# Nanobody edits against a bacterial ester cyclase

Target, a bacterial ester cyclase: MPEANEIVMRRFVEEVINEGHYSALPDLVHPNYVYRSPDQELRGADALKDLFTAYRAGLPDLKTSIDDLVVSGDKVVISITLTGTHEGDLMGIPATGKKLKIHGMVLSRFEEGKIIEEWEILDMLSMFQQLGVVSLPS

Starting nanobody, numbered sequentially along the chain: QVQLVESGGGLVQAGGSLRLSCAASGFTVSDAYSYWYRQAPGKEREWVAAIAAYSNYTEYADSVKGRFTISRDNAKNTVYLQMNSLKPEDTAVYYCYVVIKDTYWGQGTQVTVSA

Computed backbone of the complex, before any changes:
């Protein structure tokens, strides 16, 4: 049911990503879950928890908002805005105190009412520019 | 301005029933995914039920299936949670949570179930 997939996707963002309530993961994520981004592939809910734990270590006030959501068949696509303050180590970069606002897109595939596969692209170049560690040629 | 006001909480004996209301203003409830969450003392807030936007599709946490029913009344712009066969472990503050473009929480309403 497309509505069921949207209910689960919005629960995942609020409960797991925004609240850090990882006890919800077995209800939301399939046992065979795979996460993909351009630079990594992670398997299972435990690896996903480790990923978010690492992001929250760098951004203790991490928040993700869904700017738009499209449901079609077994897939949900979300356009997101991620915000946080860089107050800890983030990807090997010591805290800068800078505030971040990063856009991204996630394609999530559902099986048996749970998220089984995700492809995420975050605007990492913008993030590194905001942190002051990258400059683009003019 | 979006506002959500929960009501209908109170003290009830085990086996009893309550109906919680979430009265909305600033938007039309049929346009929104609406959720009930609850938080018992010393515990994380947990999901209870959801009703989809633009349809009457509903989902429930396993702990409340068959006992609780989420619904809405578009004429009153209100979301309901009918809670039957209440147990002491249902004791919590119950929150309305609404998704339109952004997310919104109500103030919460206390439900206490005595043995």
């Amino acid at each position: 049911m497309p509505e069921a997939n949207e209910i689960v996707m919005r629960r995942f963002v609020e409960e797991v990503i925004n609240e850090g309530h990882y006890s919800a993961l077995p209800d939301l994520v399939h046992p065979n879950y795979v996460y993909r981004s351009p630079d990594q592939e992670l398997r299972g809910a435990d690896a996903l928890k480790d990923l978010f734990t690492a992001y929250r270590a760098g951004l203790p006030d991490l928040k993700t908002s869904i700017d738009d959501l499209v449901v079609s068949g077994d897939k949900v696509v979300i356009s997101i805005t991620l915000t946080g303050t860089h107050e800890g180590d983030l990807m090997g970069i010591p805290a800068t105190g800078k505030k971040l606002k990063i856009h991204g897109m996630v394609l999530s595939r559902f099986e048996e009412g749970k998220i089984i596969e995700e492809w995420e692209i975050l605007d990492m170049l913008s993030m590194f520019q905001q942190l002051g560690v990258v400059s683009l040629p003019s | 301005q979006v506002q959500l006001v929960e009501s209908g909480g109170g003290l009830v004996q085990a086996g009893g029933s309550l109906r919680l209301s979430c009265a909305a203003s600033g938007f039309t409830v049929s346009d929104a995914y609406s959720y009930w969450y609850r938080q018992a003392p010393g515990k994380e807030r947990e999901w209870v039920a959801a009703i989809a936007a633009y349809s009457n599709y509903t989902e429930y946490a396993d702990s409340v299936k068959g006992r609780f029913t989420i619904s809405r009344d578009n004429a009153k712009n209100t979301v309901y949670l009918q809670m039957n066969s209440l147990k002491p472990e249902d004791t919590a503050v119950y929150y309305c949570y609404v998704v339109i473009k952004d997310t919104y929480w109500g103030q919460g309403t206390q439900v206490t179930v005595s043995a």

All structures and outcomes described here were computed, not measured.

## Trial 1: A52K

Binder A52, in CDR2, rested against target E3. Applied to the starting design, the first reference, A52K was predicted to be strongly detrimental to binding. No reliable complex emerged. Lysine could in principle pair with E3, but it may have been too long for the space.

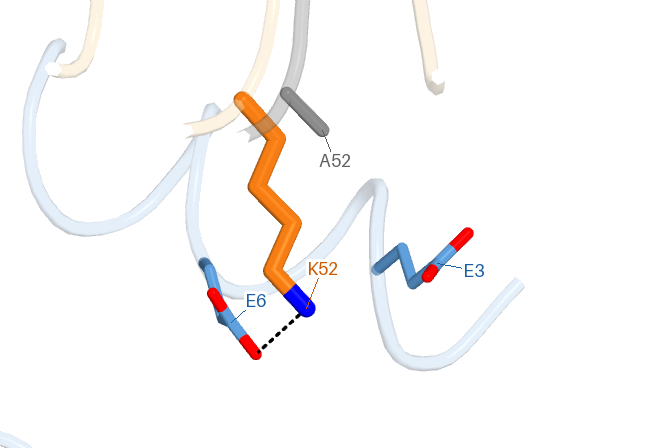
A52K beside target E3 and E6, with the old side chain gray, the new one orange and target residues blue. Dashes in these pictures mark polar contacts in a single prediction; the description keeps to bonds found in a majority of the models.

## Trial 2: Y97P

Binder Y97, in CDR3, lay against target E14 and hydrogen-bonded to it. With Y97P, predicted affinity was essentially flat, and the reference stood. Proline made no lasting contact, and binder Y35 left target I7. New contacts, from binder Y33 to target R10 and binder D102 to target S65, may have compensated.

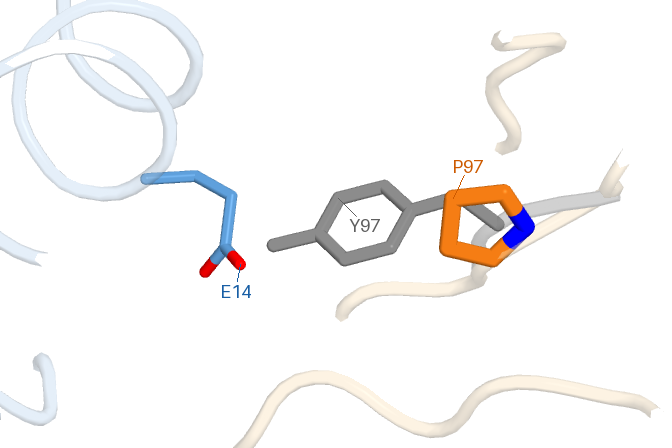
Y97P beside target E14.

## Trial 3: A52G and S55R

In CDR2, binder A52 contacted target E3, which binder S55 only grazed. Introducing A52G and S55R gave a steep decline in predicted binding. The binder could not be placed with confidence, and neither edit could be singled out.

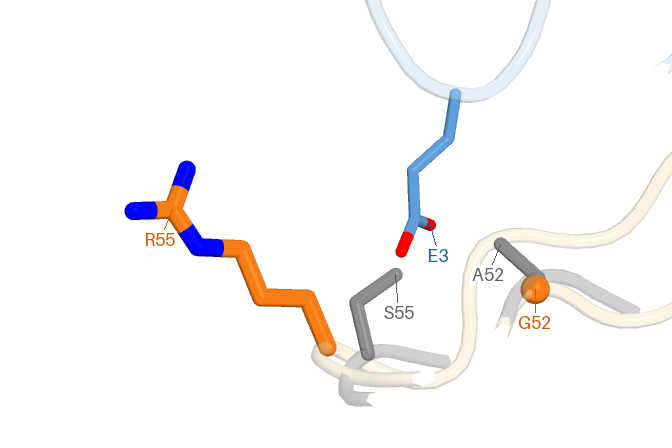
A52G and S55R near target E3.

## Trial 4: E59W

Binder E59, in CDR2, leaned on target I7. E59W was predicted to be very harmful to binding. No dependable pose was found, possibly because the bulky indole did not fit beside I7.

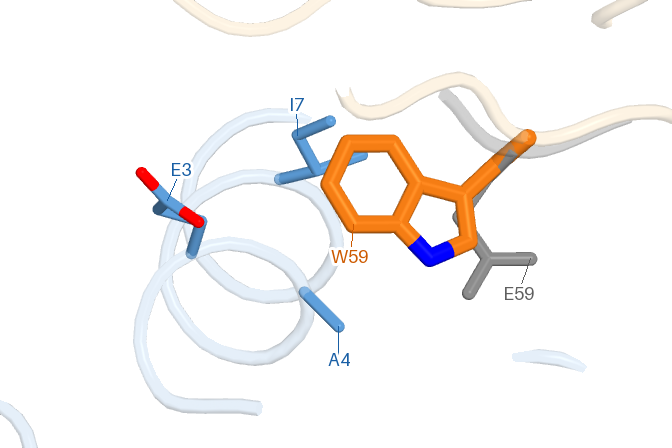
E59W near target E3, A4 and I7.

## Trial 5: Y54N

Binder Y54, in CDR2, had no stable contact with the target. With Y54N, predicted affinity went up, and this design became the reference. Asparagine made no stable contact either, so the contacts did not explain the gain.

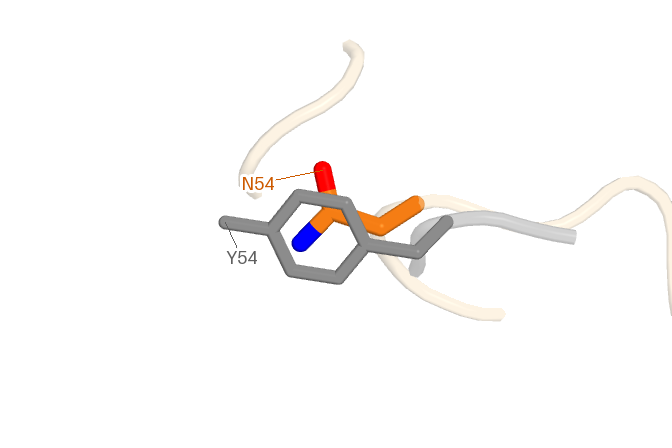
Y54N, with no target residue close enough to draw.

## Trial 6: E59N

Binder E59 still sat against target I7. Introducing E59N brought a decline in predicted binding, and the edit was dropped. The shorter asparagine lost that contact. Taken with E59W, this suggested a need for enough length to reach I7 without much bulk.

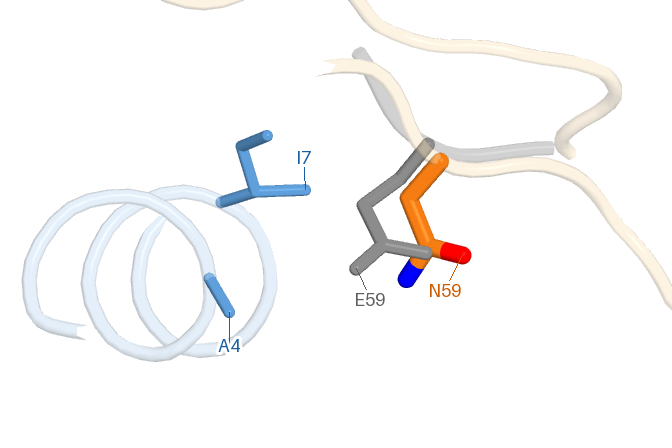
E59N near target A4 and I7.

## Trial 7: S55F and Y57W

In CDR2, binder S55 brushed target E3, while binder Y57 covered target M1, E3, A4 and I7. Together, S55F and Y57W were predicted to be severely detrimental. No credible complex formed. Two enlarged side chains may have crowded the target's N-terminus, though their effects were not separated.

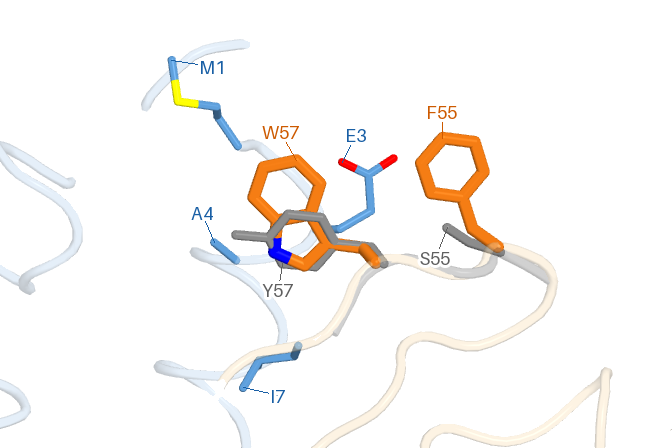
Y57W and S55F near target M1, E3, A4 and I7.

## Trial 8: Y33W and A50G

Binder Y33, in CDR1, hydrogen-bonded to target E6 and lay against E6 and I7, and binder A50, in CDR2, also touched I7. With Y33W and A50G, predicted affinity went down, and the reference stood.

Tryptophan kept those contacts and added target E3 and R10, but glycine scarcely reached I7. Binder Y35 gained target R10 and binder W47 gained I7, while binder V99 lost R10. The missing methyl group or the shifted packing may have outweighed the additions.

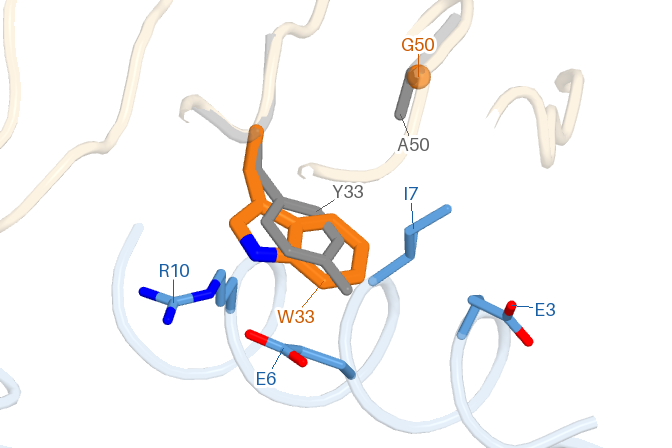
Y33W and A50G near target E3, E6, I7 and R10.

## Trial 9: Y57H and V99D

Binder Y57 spanned target M1, E3, A4 and I7, and binder V99, in CDR3, rested on target R10. Introducing Y57H and V99D gave a large improvement in predicted binding, and both entered the reference.

Histidine kept all but the I7 contact, and aspartate formed a salt bridge with R10. Binder D102 and T103 engaged target K63 through a salt bridge and a hydrogen bond, respectively, and binder W105 replaced Y97 in hydrogen-bonding to target E14. Charge pairing was a plausible cause, but this trial did not isolate either edit.

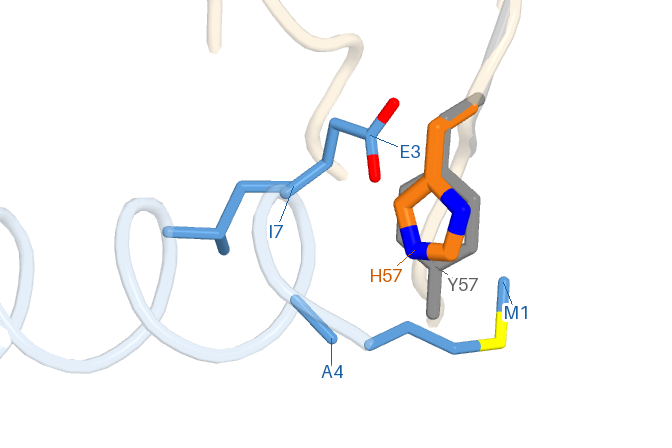
Y57H near target M1, E3, A4 and I7.

## Trial 10: S55D and H57I

Binder S55 lay at the fringe of target E3, and binder H57 contacted target M1, E3 and A4. S55D with H57I was predicted to be highly detrimental, and both were discarded. Aspartate pressed a negative charge against E3, and isoleucine retained only E3. Repulsion, lost packing or both may have been responsible.

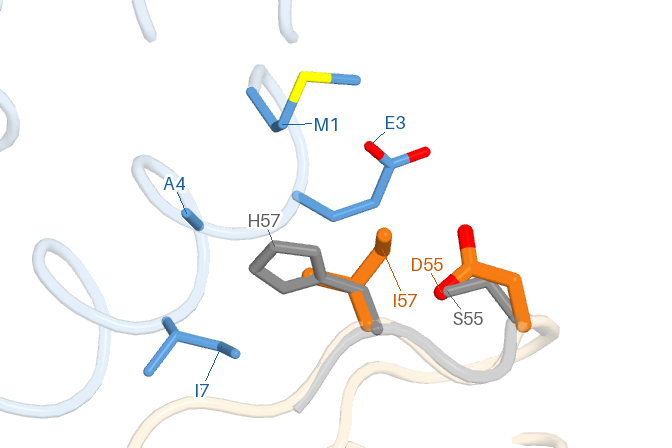
H57I and S55D near target M1, E3, A4 and I7.

## Trial 11: K101R

Binder K101, in CDR3, only skimmed target I66. With K101R, predicted affinity stayed about level, and lysine was retained. Arginine was equally peripheral, so exchanging one positive side chain for another probably changed little.

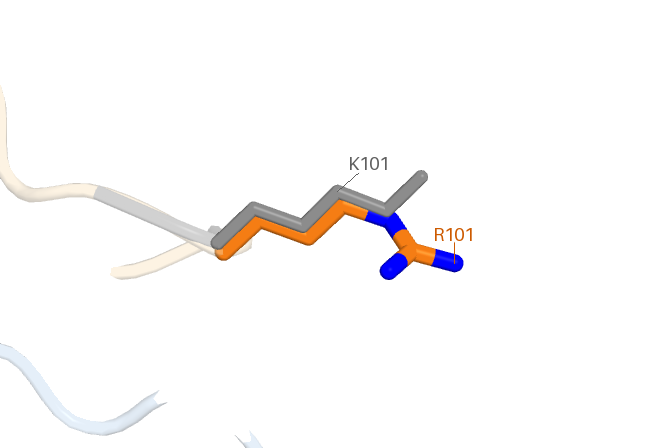
K101R, with no target residue close enough to draw.

## Trial 12: T103S

Binder T103, in CDR3, hydrogen-bonded to target K63. Introducing T103S improved predicted binding, making this design the reference. Serine kept that bond and added one to target E14, perhaps because its hydroxyl oriented more freely without the methyl group. Binder Y33 gained target E3, and binder D99 lost its packing on target R10 but kept the salt bridge.

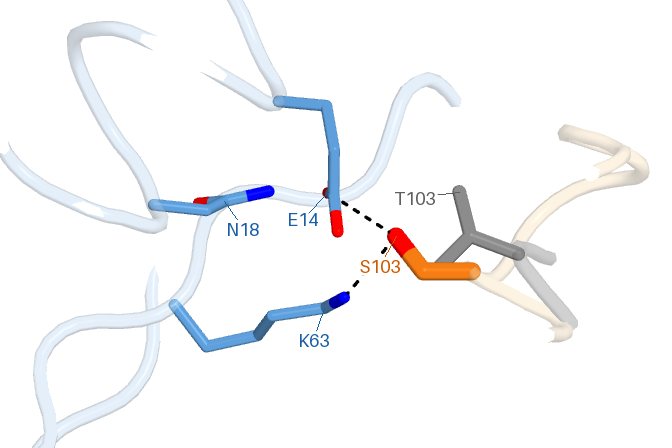
T103S near target E14, N18 and K63.

## Trial 13: H57Y

Binder H57 rested on target M1, E3 and A4. The reversion H57Y was predicted to be roughly neutral, and histidine stayed. Tyrosine regained target I7 to no evident benefit. Either ring therefore appeared adequate, which pointed to V99D as the main source of the gain in trial 9.

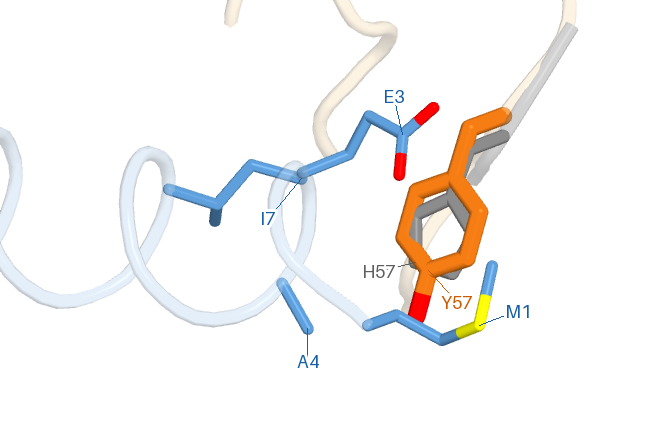
H57Y near target M1, E3, A4 and I7.

## Trial 14: Y33D and D99K

Binder Y33 contacted target E3, E6, I7 and R10 and hydrogen-bonded to E6, while binder D99 paired with R10. With Y33D and D99K, predicted affinity fell sharply, and the reference stood.

D33 formed a salt bridge with R10 but sat close to the like-charged E6, and K99 only brushed the target, including R10 and E14. Binder E59 lost target I7, and binder D102 and S103 lost target K63. Mismatched charges and the missing ring could each have contributed.

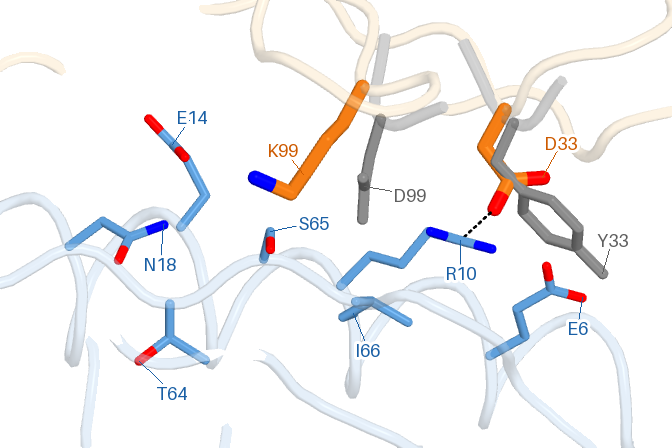
Y33D and D99K near target E6, R10, E14, N18, T64, S65 and I66.

## Trial 15: H57R

Binder H57 lay across target M1, E3 and A4. Introducing H57R lowered predicted binding, and the edit was not kept. Arginine touched only E3 and formed no salt bridge, suggesting that a compact ring suited this patch better than a flexible positive chain.

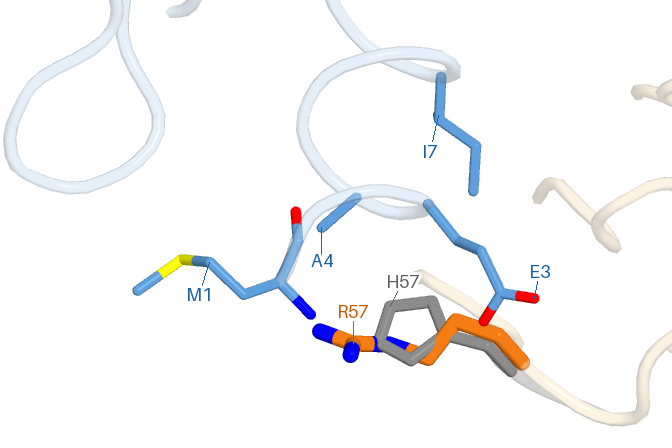
H57R near target M1, E3, A4 and I7.

## Trial 16: Y35I

Binder Y35, in CDR1, hydrogen-bonded to the backbone of target I7 and lay against I7 and R11. Y35I was predicted to be detrimental, and tyrosine stayed.

Isoleucine, lacking a hydroxyl, kept only R11, and binder Y33 lost target E3 and E6. Binder A52 reached I7 and the backbone of binder A53 bonded to E6, apparently without making up the loss.

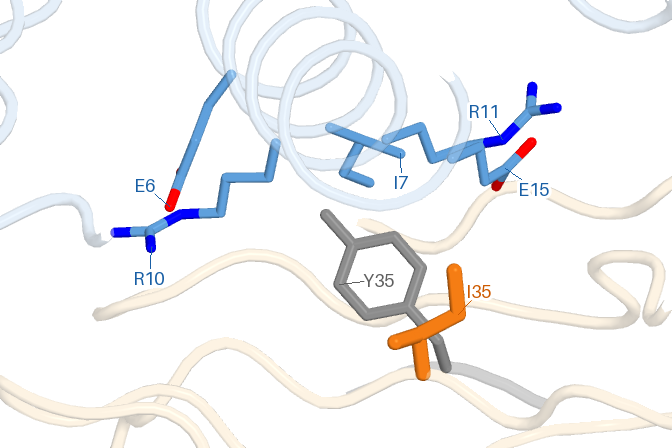
Y35I near target E6, I7, R10, R11 and E15.

## Trial 17: Y35E and D99Y

Binder Y35 held target I7 and R11, and binder D99 formed its salt bridge with target R10. With Y35E and D99Y, predicted affinity dropped steeply, and neither was kept.

Glutamate lost the tyrosine's contacts and approached the like-charged target E15. Y99 gave up R10 to pack against target I66 and bond to its backbone, and binder Y33 again lost target E3 and E6. Either edit may have driven the decline.

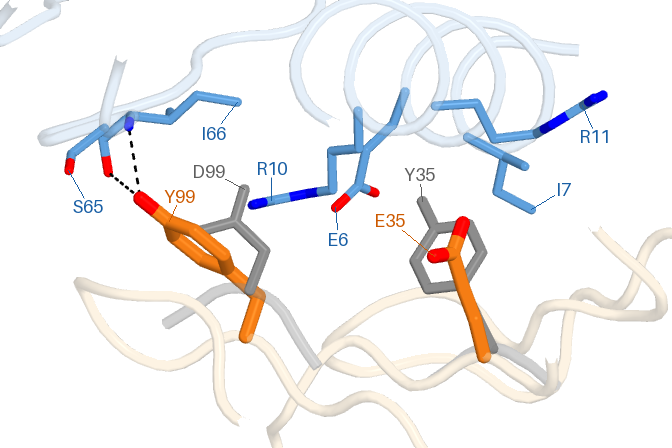
Y35E and D99Y near target E6, I7, R10, R11, S65 and I66.

## The resulting design

The best design came from trial 12 and carried Y54N, Y57H, V99D and T103S. Its interface was modelled with confidence, and its predicted binding was far better than at the start.

Final nanobody: QVQLVESGGGLVQAGGSLRLSCAASGFTVSDAYSYWYRQAPGKEREWVAAIAANSNHTEYADSVKGRFTISRDNAKNTVYLQMNSLKPEDTAVYYCYVDIKDSYWGQGTQVTVSA

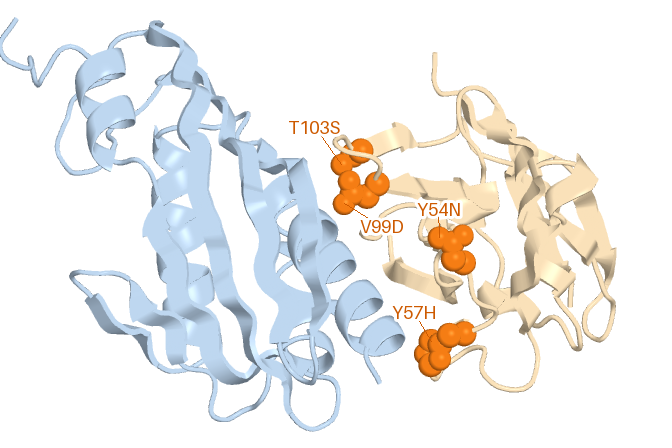
The final complex, with the target pale blue, the binder pale orange and the changed side chains as orange spheres.

## What the predictions favored

Along the target's N-terminal helix, the predictions favored tyrosines at binder positions 33 and 35, hydrogen-bonding to target E6 and the I7 backbone. Histidine or tyrosine at binder 57 covered target M1, E3 and A4. Nearby, the best design kept small side chains at binder 50, 52 and 55 and glutamate at 59 against target I7. Asparagine was preferred to tyrosine at 54, for reasons the contacts did not reveal.

In CDR3, the predictions favored aspartate at 99 opposite target R10, aspartate at 102 opposite target K63, and serine at 103 linking target K63 and E14. Positions 97 and 101 tolerated the edits tried. The unedited framework completed the interface, with binder Y37, E44, R45, W47 and W105 meeting target E15, H21 and S23, E19, R11 and E14, respectively.

The predictions disfavored lysine at binder 52, tryptophan or asparagine at 59, arginine at 57 and loss of the tyrosine at 35. On the less direct evidence of paired edits, they also argued against acidic side chains beside target E3, E6 or E15, and against giving up the aspartate that paired with target R10.